The target is an EIIA 2 protein from Negativicutes, part of the phosphoenolpyruvate-dependent phosphotransferase system that bacteria use to take up sugars. Its binding site combines a helical surface with neighboring loops and a short stretch of strand.

Target sequence: MELTKLLDREHIFLDTRVQSDKDAIHRLGEVLKQSGYINDKYIDAVLSREDEFPTGLQLSQQGIAIPHATPEGNVAENGIAVCRLTEPVYFHSMEDADDTVPVSMIFMLALKDANEHIDMLQKLFTMFQQEEQVEKLLTASTADDFQHAFLSALQ

Starting design, a 79-residue minibinder: SYRRFLRVSRRVASEIRRLLARIRDKIPRSIFDRRESLFNQVVDAFDRFVASGARDEKVMSSIMLNFFAVLQIVYWHIN

Folding the sequences together gives this model.
């Protein structure tokens, strides 16, 4: 898997605003769709799955979310789209769906097969355990710096 | 806090057990065994940490995050 296509700098949106968790999923999904990575059915699948199995998670520094779904033939290319928000939006908590988490950084994942999804989830949660790595993502000044920090942490 | 760590870890572990039971007969045995093995590794780390009497906040956070990682991996198979 070519890492710069996994998280293309054109799919990184720093210091932006969205109106809600669903709005964030729509905007990140539309970016991946316009780049040819996914179709509309994948976006609908992520919205539906987020309702049933929410991905909001409070880290020591900031809340994050990792919206994703089973590809079911709707993912043409492995990709991630990310936004880092100036104002948090609330996702439901993966700990307890009745609770919400103020989320500032959202990683929408689109991966073609189950093994790649599982590998990615394991790598992401390893990275989330490392406060220094998360701090690099929170303070990155450019999409290039964010991309470098993220892809380096995955290795 | 330590009390939150215990409550969260045990709640998530219980949910993972329920989900594993739900998918046991719906996915290939070798894949199920790998998911169960991953879960058991985190449970073992949790049990050892609790038995040690330690209160290291970074270790508690790591164990909770590993439970959340397993939860998301198992959720993948529910779809």
């Amino acid at each position: 898997m070519e890492l710069t296509k996994l998280l293309d700098r054109e799919h990184i949106f720093l210091d932006t605003r969205v109106q809600s968790d669903k709005d964030a999923i729509h905007r990140l999904g539309e970016v991946l769709k316009q780049s040819g990575y996914i179709n509309d059915k994948y976006i609908d699948a992520v919205l539906s799955r987020e309702d049933e199995f929410p991905t909001g998670l409070q880290l020591s520094q900031q809340g994050i979310a990792i919206p994703h779904a089973t590809p079911e033939g709707n993912v043409a290319e492995n990709g991630i789209a990310v936004c880092r928000l100036t104002e948090p939006v609330y996702f439901h908590s993966m700990e307890d769906a009745d609770d919400t988490v103020p989320v500032s950084m959202i990683f929408m994942l689109a991966l073609k097969d189950a093994n790649e999804h599982i590998d990615m989830l394991q790598k992401l949660f390893t990275m989330f355990q490392q406060e220094e790595q998360v701090e690099k993502l929170l303070t990155a000044s450019t999409a290039d710096d964010f991309q470098h920090a993220f892809l380096s942490a995955l290795q | 806090s330590y009390r939150r760590f215990l409550r969260v870890s045990r709640r998530v572990a219980s949910e993972i057990r329920r989900l594993l039971a739900r998918i046991r007969d719906k996915i290939p045995r070798s894949i199920f065994d790998r998911r169960e093995s991953l879960f058991n590794q985190v449970v073992d780390a949790f049990d050892r940490f609790v038995a040690s009497g330690a209160r290291d906040e970074k270790v508690m956070s790591s164990i909770m995050l590993n439970f959340f990682a397993v939860l998301q991996i198992v959720y993948w198979h529910i779809n």

The target's helices contribute Ile118, Leu121, Phe125 and Gln129, its strand Leu57, and its loops Phe53, Thr70, Met94, Glu95 and Asp96. The binder meets this site mainly with its third helix. All structures and outcomes here come from computational prediction, and real binding may differ. Each candidate is made from the best design so far, called the template, and edits always refer to binder residues.

The first candidate pairs Leu65Ala with Asn79Asp. Leu65 rests on the target's Leu57, Phe125 and Gln129, while the terminal Asn79 hydrogen-bonds to target Thr70. When these edits are modeled, the complex is destabilized, and the template stays. No reliable binding pose emerges. Shortening the leucine plausibly removes useful hydrophobic contact, but the two edits cannot be separated.

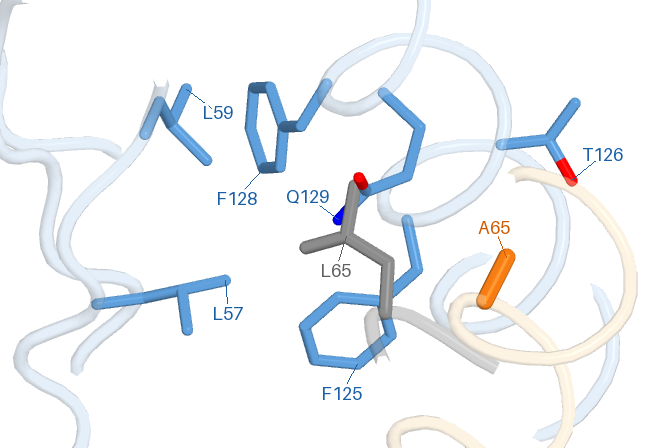
Leu65Ala near target Leu57, Phe125 and Gln129, with the old side chain gray, the new one orange and target residues blue. These views use one predicted model apiece and draw its polar contacts as dashes; the text goes by what most predictions agree on, which may be fewer bonds.

Next come Ala69Leu and Gln72Leu, both in the third helix. Ala69 touches target Phe125, and Gln72 lies against target Met94 and Phe125. If both are introduced, the predicted verdict for binding is severe impairment, so neither is kept. The binder's placement is too uncertain to read contacts from. Two leucines a turn apart may crowd each other, or position 72 may need its polar amide.

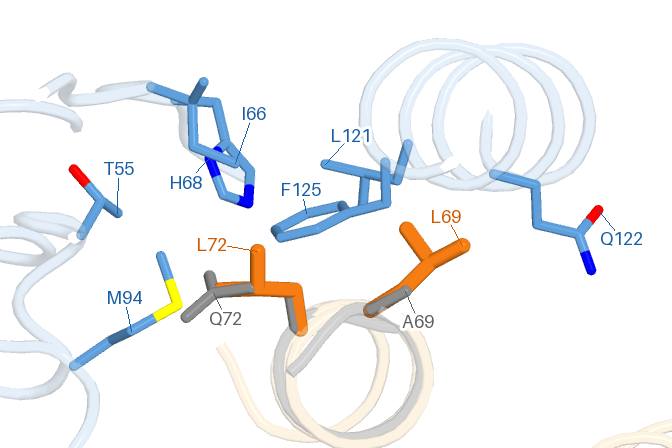
Gln72Leu and Ala69Leu, overlaid on the template's pose, near target Met94, Leu121 and Phe125.

Trp76Gln changes a residue near the end of that helix, whose ring lies against target Thr70, Ala114 and His117. Once the edit is made, the binder is expected to grip more loosely than the template, which is retained. There is no trustworthy pose, but a flexible, polar glutamine probably cannot replace the broad surface of an aromatic ring.

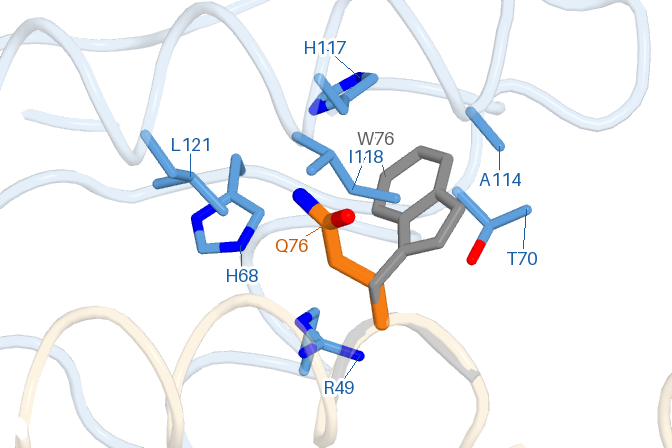
Trp76Gln, overlaid on the template's pose, near target Thr70, Ala114 and His117.

The following candidate combines Ala69Leu, at the contact with target Phe125, and Asn79Asp, at the hydrogen bond to target Thr70. Benchmarked against the template, it ranks higher for predicted binding, and both edits are carried forward. Leu69 reaches target Leu121, Gln122 and Phe125, taking over the first two from binder Ile73. Asp79 has no lasting contact, so better hydrophobic filling at 69 is the likelier explanation. This also casts suspicion on the earlier partners of these edits, Leu65Ala and Gln72Leu.

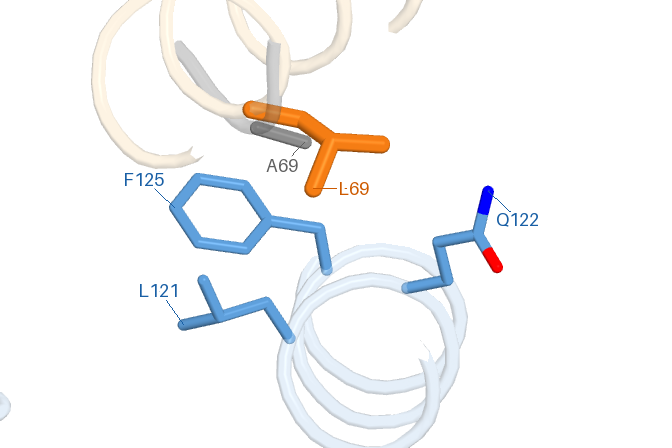
Ala69Leu beside target Leu121, Gln122 and Phe125.

Tyr75Arg and Trp76Tyr alter adjacent residues. Tyr75 leans on target Phe53 and hydrogen-bonds through its backbone to target Arg49, while Trp76 covers target Thr70, Ala114 and His117. When the pair is modeled, the complex is stabilized, giving a new template. Arg75 preserves the tyrosine's contacts, Tyr76 adds target Ile118, and binder Gln72 regains contact with target Phe125. The helix may sit more snugly, though neither edit can claim the credit alone.

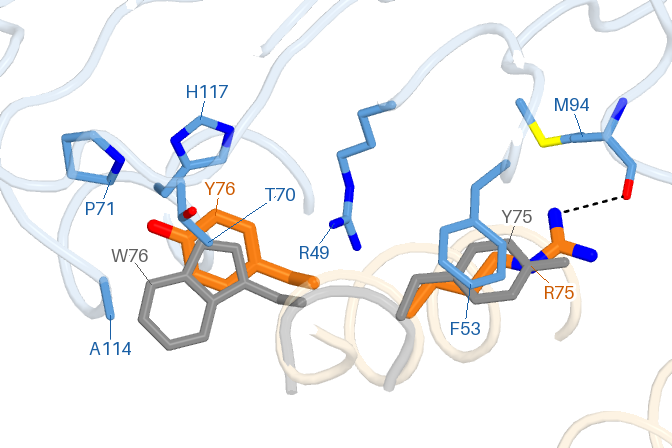
Trp76Tyr and Tyr75Arg among target Arg49, Phe53, Thr70, Ala114 and His117.

Met64Lys changes a third-helix residue with no persistent target contact, and Tyr76Trp replaces the ring that touches target Thr70, Ala114, His117 and Ile118. If these are introduced, the computed verdict for binding is essentially no change, and the template stands. Lys64 also stays clear of the target, while Trp76 loses only Ile118. Position 76 seems to accept either ring.

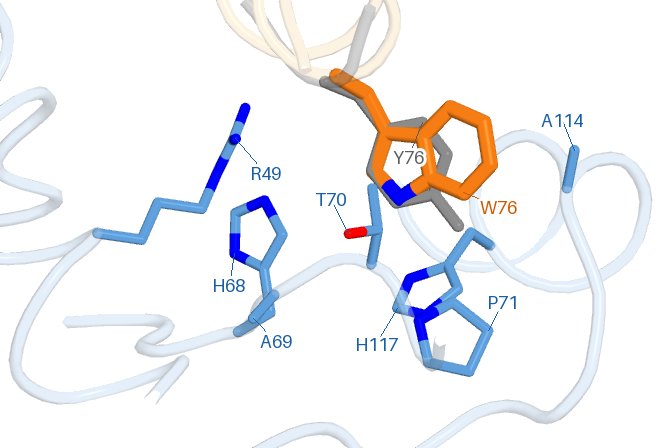
Tyr76Trp near target Thr70, Ala114 and His117.

Ser61Arg lies early in the third helix, where the serine makes no regular contact with the target. Once it is made, the binder is predicted to grip more tightly than the template, and the edit is adopted. Arg61 lies against target Ser60 and forms a salt bridge with target Glu131, while binder Leu65 picks up target Phe128. The longer side chain apparently extends the interface to surface that serine cannot reach.

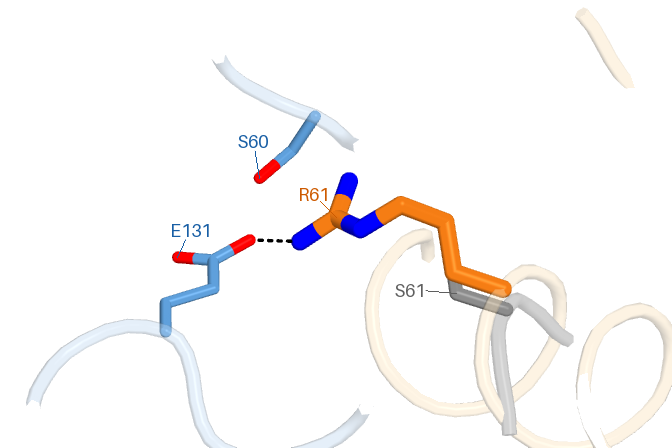
Ser61Arg with target Ser60 and Glu131.

Phe68Trp and Leu71Tyr act on the middle of the helix. Phe68 nestles among target Leu57, Met94, Glu95 and Phe125, and Leu71 only grazes target Met94. Against the template, this candidate ranks far lower for predicted binding and is set aside. It has no dependable pose. Two enlarged side chains may be more than the space around target Met94 can hold.

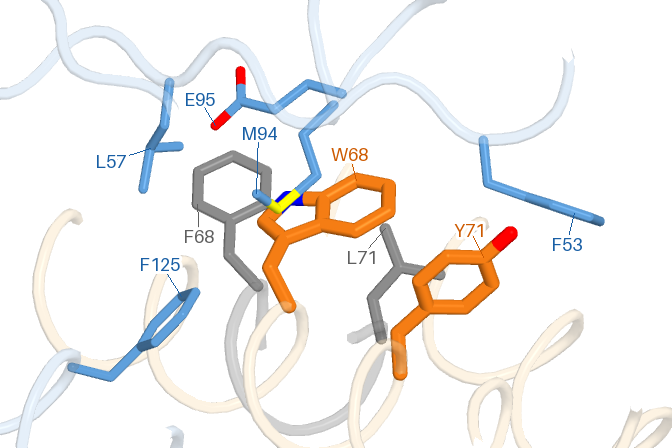
Phe68Trp and Leu71Tyr near target Leu57, Met94, Glu95 and Phe125.

Ser62His and Ile78Trp fall at opposite ends of the interface. Ser62 hydrogen-bonds to target Gln129, and Ile78, in the binder's tail, touches target Phe53. When they are modeled, the complex is strongly destabilized, so the template is unchanged. His62 rests on target Gln129 and bonds to its backbone, and Trp78 still meets Phe53. Binder Arg75 loses a hydrogen bond it makes in the template to the backbone of target Met94, but the contacts hardly explain so large a drop.

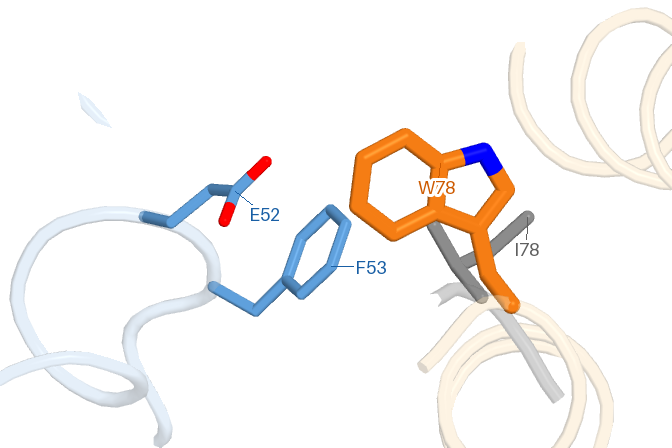
Ile78Trp beside target Glu52 and Phe53.

Phe68Arg replaces the ring amid target Leu57, Met94, Glu95 and Phe125, and Ile78Tyr changes the contact with target Phe53. With both introduced, the predicted verdict for binding is major impairment, and both are dropped. Tyr78 keeps Phe53. Arg68 retains Leu57 and Met94 and forms a salt bridge with Glu95, but leaves Phe125, and binder Asp79 pairs with target Arg49. Meanwhile binder Arg4 and Val8 lose target Glu95, and binder Ser62 loses target Gln129. The new salt bridges seem poor compensation for aromatic packing and the displaced contacts.

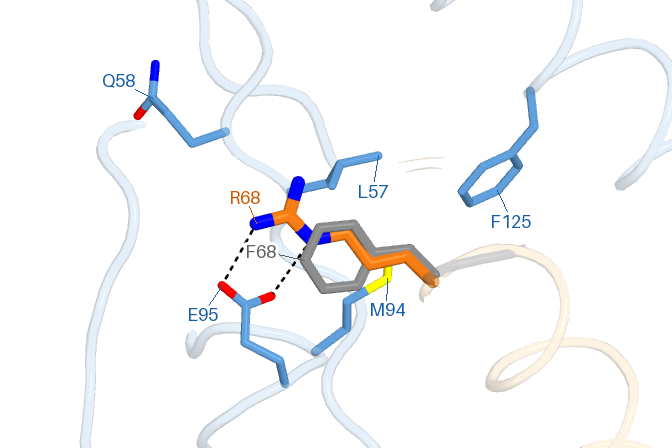
Phe68Arg among target Leu57, Met94, Glu95 and Phe125.

Leu69Ala and Tyr76Trp restore two starting residues. Leu69 spans target Leu121, Gln122 and Phe125, and Tyr76 touches target Thr70, Ala114, Ile118 and His117, now also hydrogen-bonding to the histidine. Once both are made, the expected grip is far looser than the template's, and the template holds. Ala69 reaches only Phe125, leaving Leu121 and Gln122 to binder Ile73. Trp76 gives up Ile118 and the hydrogen bond, and binder Arg61 slips off target Ser60. Since Tyr76Trp was tolerated earlier, losing the leucine is probably the main cost.

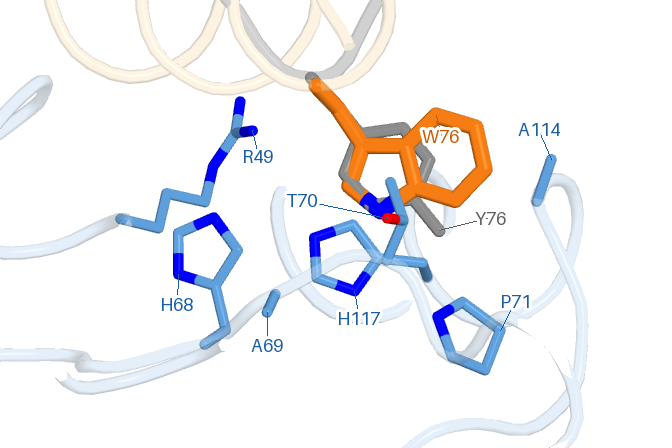
Tyr76Trp with target Thr70, Ala114 and His117.

Arg75Val and Tyr76Phe come next. Arg75 contacts target Arg49, Phe53 and the Met94 backbone, and Tyr76 has the contacts just described. Benchmarked against the template, the candidate ranks about equally for predicted binding and does not replace it. Val75 keeps Arg49 and Phe53 but loses the Met94 bond. Phe76 trades Ile118 and the His117 hydrogen bond for target Pro71. Binder Leu19 gains target Phe53, while target Ser60 and Phe128 lose contacts. Neither side-chain hydrogen bond appears essential.

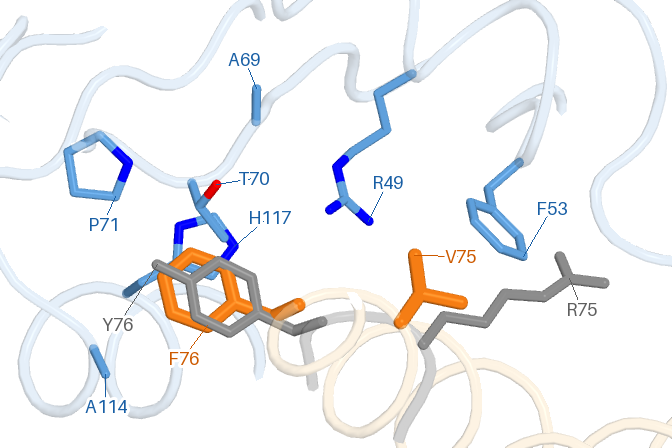
Tyr76Phe and Arg75Val near target Arg49, Phe53, Pro71 and His117.

Arg61Tyr replaces the residue touching target Ser60 and Glu131, and Met64Lys again changes one that stands clear of the target. When these are modeled, the complex is stabilized, and this candidate becomes the template. Tyr61 gives up the salt bridge, but lies on target Leu59 and Ser60 and hydrogen-bonds to the Ser60 backbone. Binder Leu65 gains target Leu59 and loses Phe125. Lys64 still makes no sustained contact, so the tyrosine's fit against this loop is the more plausible cause.

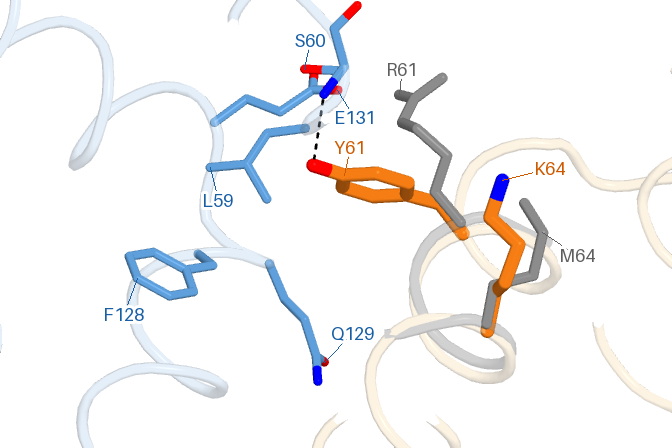
Arg61Tyr and Met64Lys near target Leu59, Ser60 and Glu131.

Val8Tyr changes a first-helix contact with target Glu95, and Tyr61Leu replaces the ring on target Leu59 and Ser60. If both are introduced, the computed verdict for binding is heavy impairment, and the template remains. The binder shifts position. Tyr8, Arg11 and Lys64 of the binder all engage target Glu95, but Arg11 loses its salt bridge to target Asp96. Leu61 merely brushes the target, and binder Leu65 loses target Leu59 and Phe128. Either added bulk at 8 or a weakened anchor at 61 could be responsible.

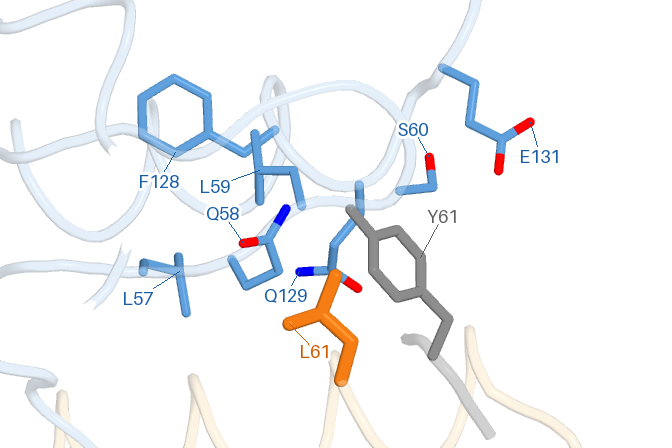
Tyr61Leu near target Leu57, Leu59, Ser60 and Gln129.

Tyr61Gln and Phe68Val replace two rings, one on target Leu59 and Ser60, the other amid target Leu57, Met94, Glu95 and Phe125. Once they are made, the binder is expected to hold more loosely than the template, so neither is kept. Gln61 scarcely reaches its loop, and Val68 loses Leu57. Binder Val12 and Lys64 gain target Glu95, but binder Leu65 loses target Phe128 and Arg75 its bond to target Met94. The smaller side chains probably leave both patches underfilled.

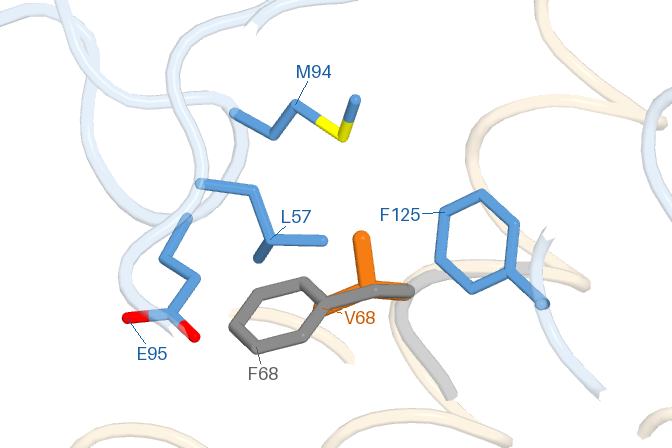
Phe68Val among target Leu57, Met94, Glu95 and Phe125.

Leu69Ile alters the residue spanning target Leu121, Gln122 and Phe125, and Leu71Arg the one skimming target Met94. Compared with the template, this candidate ranks much lower for predicted binding and is discarded. Ile69 keeps the same partners, and Arg71 bonds to the Met94 backbone. Small gains appear at target Gln122 and His68, yet binder Phe68 and Gln72 lose target Phe125, and binder Leu65 loses target Phe128. Isoleucine's branching near the backbone, or the arginine's new attachment, may unseat the helix.

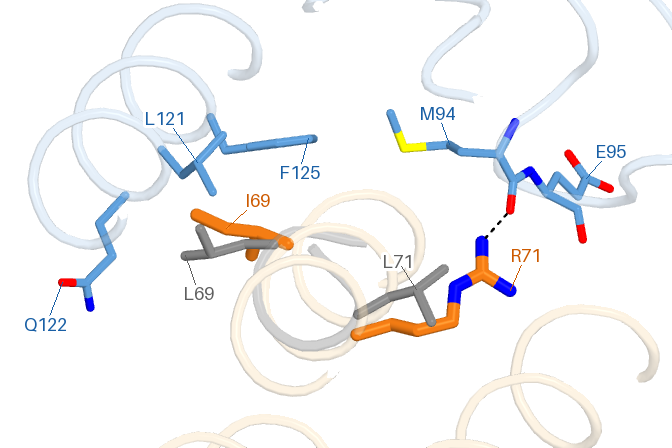
Leu69Ile and Leu71Arg near target Met94, Leu121, Gln122 and Phe125.

Phe68Trp returns to the pocket of target Leu57, Met94, Glu95 and Phe125, now with Ile78Lys. Ile78 touches target Phe53 and bonds through its backbone to target Arg49. When the pair is modeled, the complex is greatly destabilized, and the template is kept. Lys78 stays on Phe53 and exchanges the Arg49 bond for a salt bridge with target Glu52. Trp68 loses Phe125, and binder Leu65 loses target Leu59. The larger ring may fit poorly, although the lysine could share the blame.

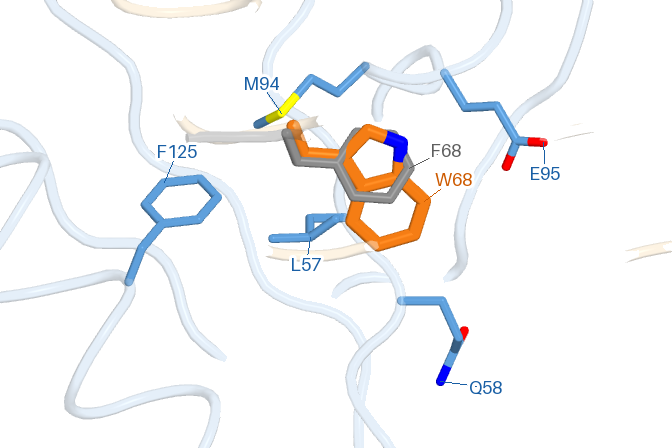
Phe68Trp among target Leu57, Met94, Glu95 and Phe125.

The best design overall is the template that emerges from Arg61Tyr and Met64Lys. Relative to the start it carries Ser61Tyr, Met64Lys, Ala69Leu, Tyr75Arg, Trp76Tyr and Asn79Asp. Its predicted binding is far better, and its interface is modeled with confidence.

Final sequence: SYRRFLRVSRRVASEIRRLLARIRDKIPRSIFDRRESLFNQVVDAFDRFVASGARDEKVMYSIKLNFFLVLQIVRYHID

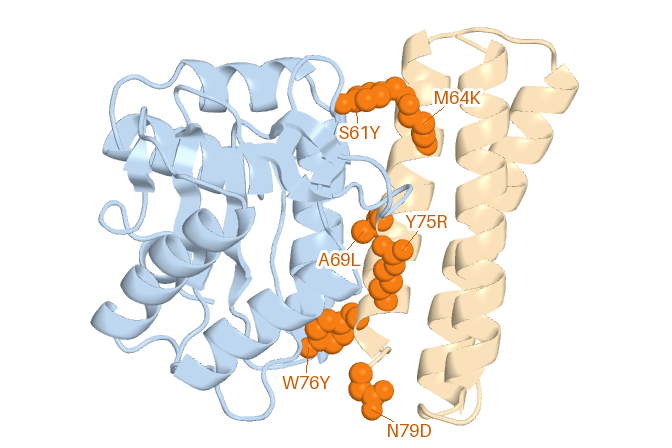
The whole final complex, with the target pale blue, the binder pale orange and side chains that differ from the start as orange spheres.

For this target, the predictions favor a helix with a closely fitted hydrophobic center: Leu65 against target Leu57, Leu59 and Phe128, Phe68 among target Leu57, Met94 and Phe125, and Leu69 across target Leu121, Gln122 and Phe125. At one end, position 61 does best with a far-reaching side chain, arginine or apparently better still tyrosine, against the loop around target Ser60. At the other, position 76 wants an aromatic ring by target Thr70, Ala114 and His117, with tyrosine, tryptophan and phenylalanine all workable. Position 75 is more permissive, and Lys64 and Asp79 show no direct role.

The favored design also keeps the binder's Gln72 against target Met94, Ile78 on target Phe53, Ser62 and Asn66 bonded to target Gln129, and Arg11 paired with target Asp96. The predictions argue against glutamine at 76 and, less firmly because those edits come in pairs, against shrinking 65 or 69, replacing Phe68 or Gln72, and putting large or charged side chains at 71 or 78. In these models, a new salt bridge or hydrogen bond does not rescue a candidate that loses its packing against target Phe125.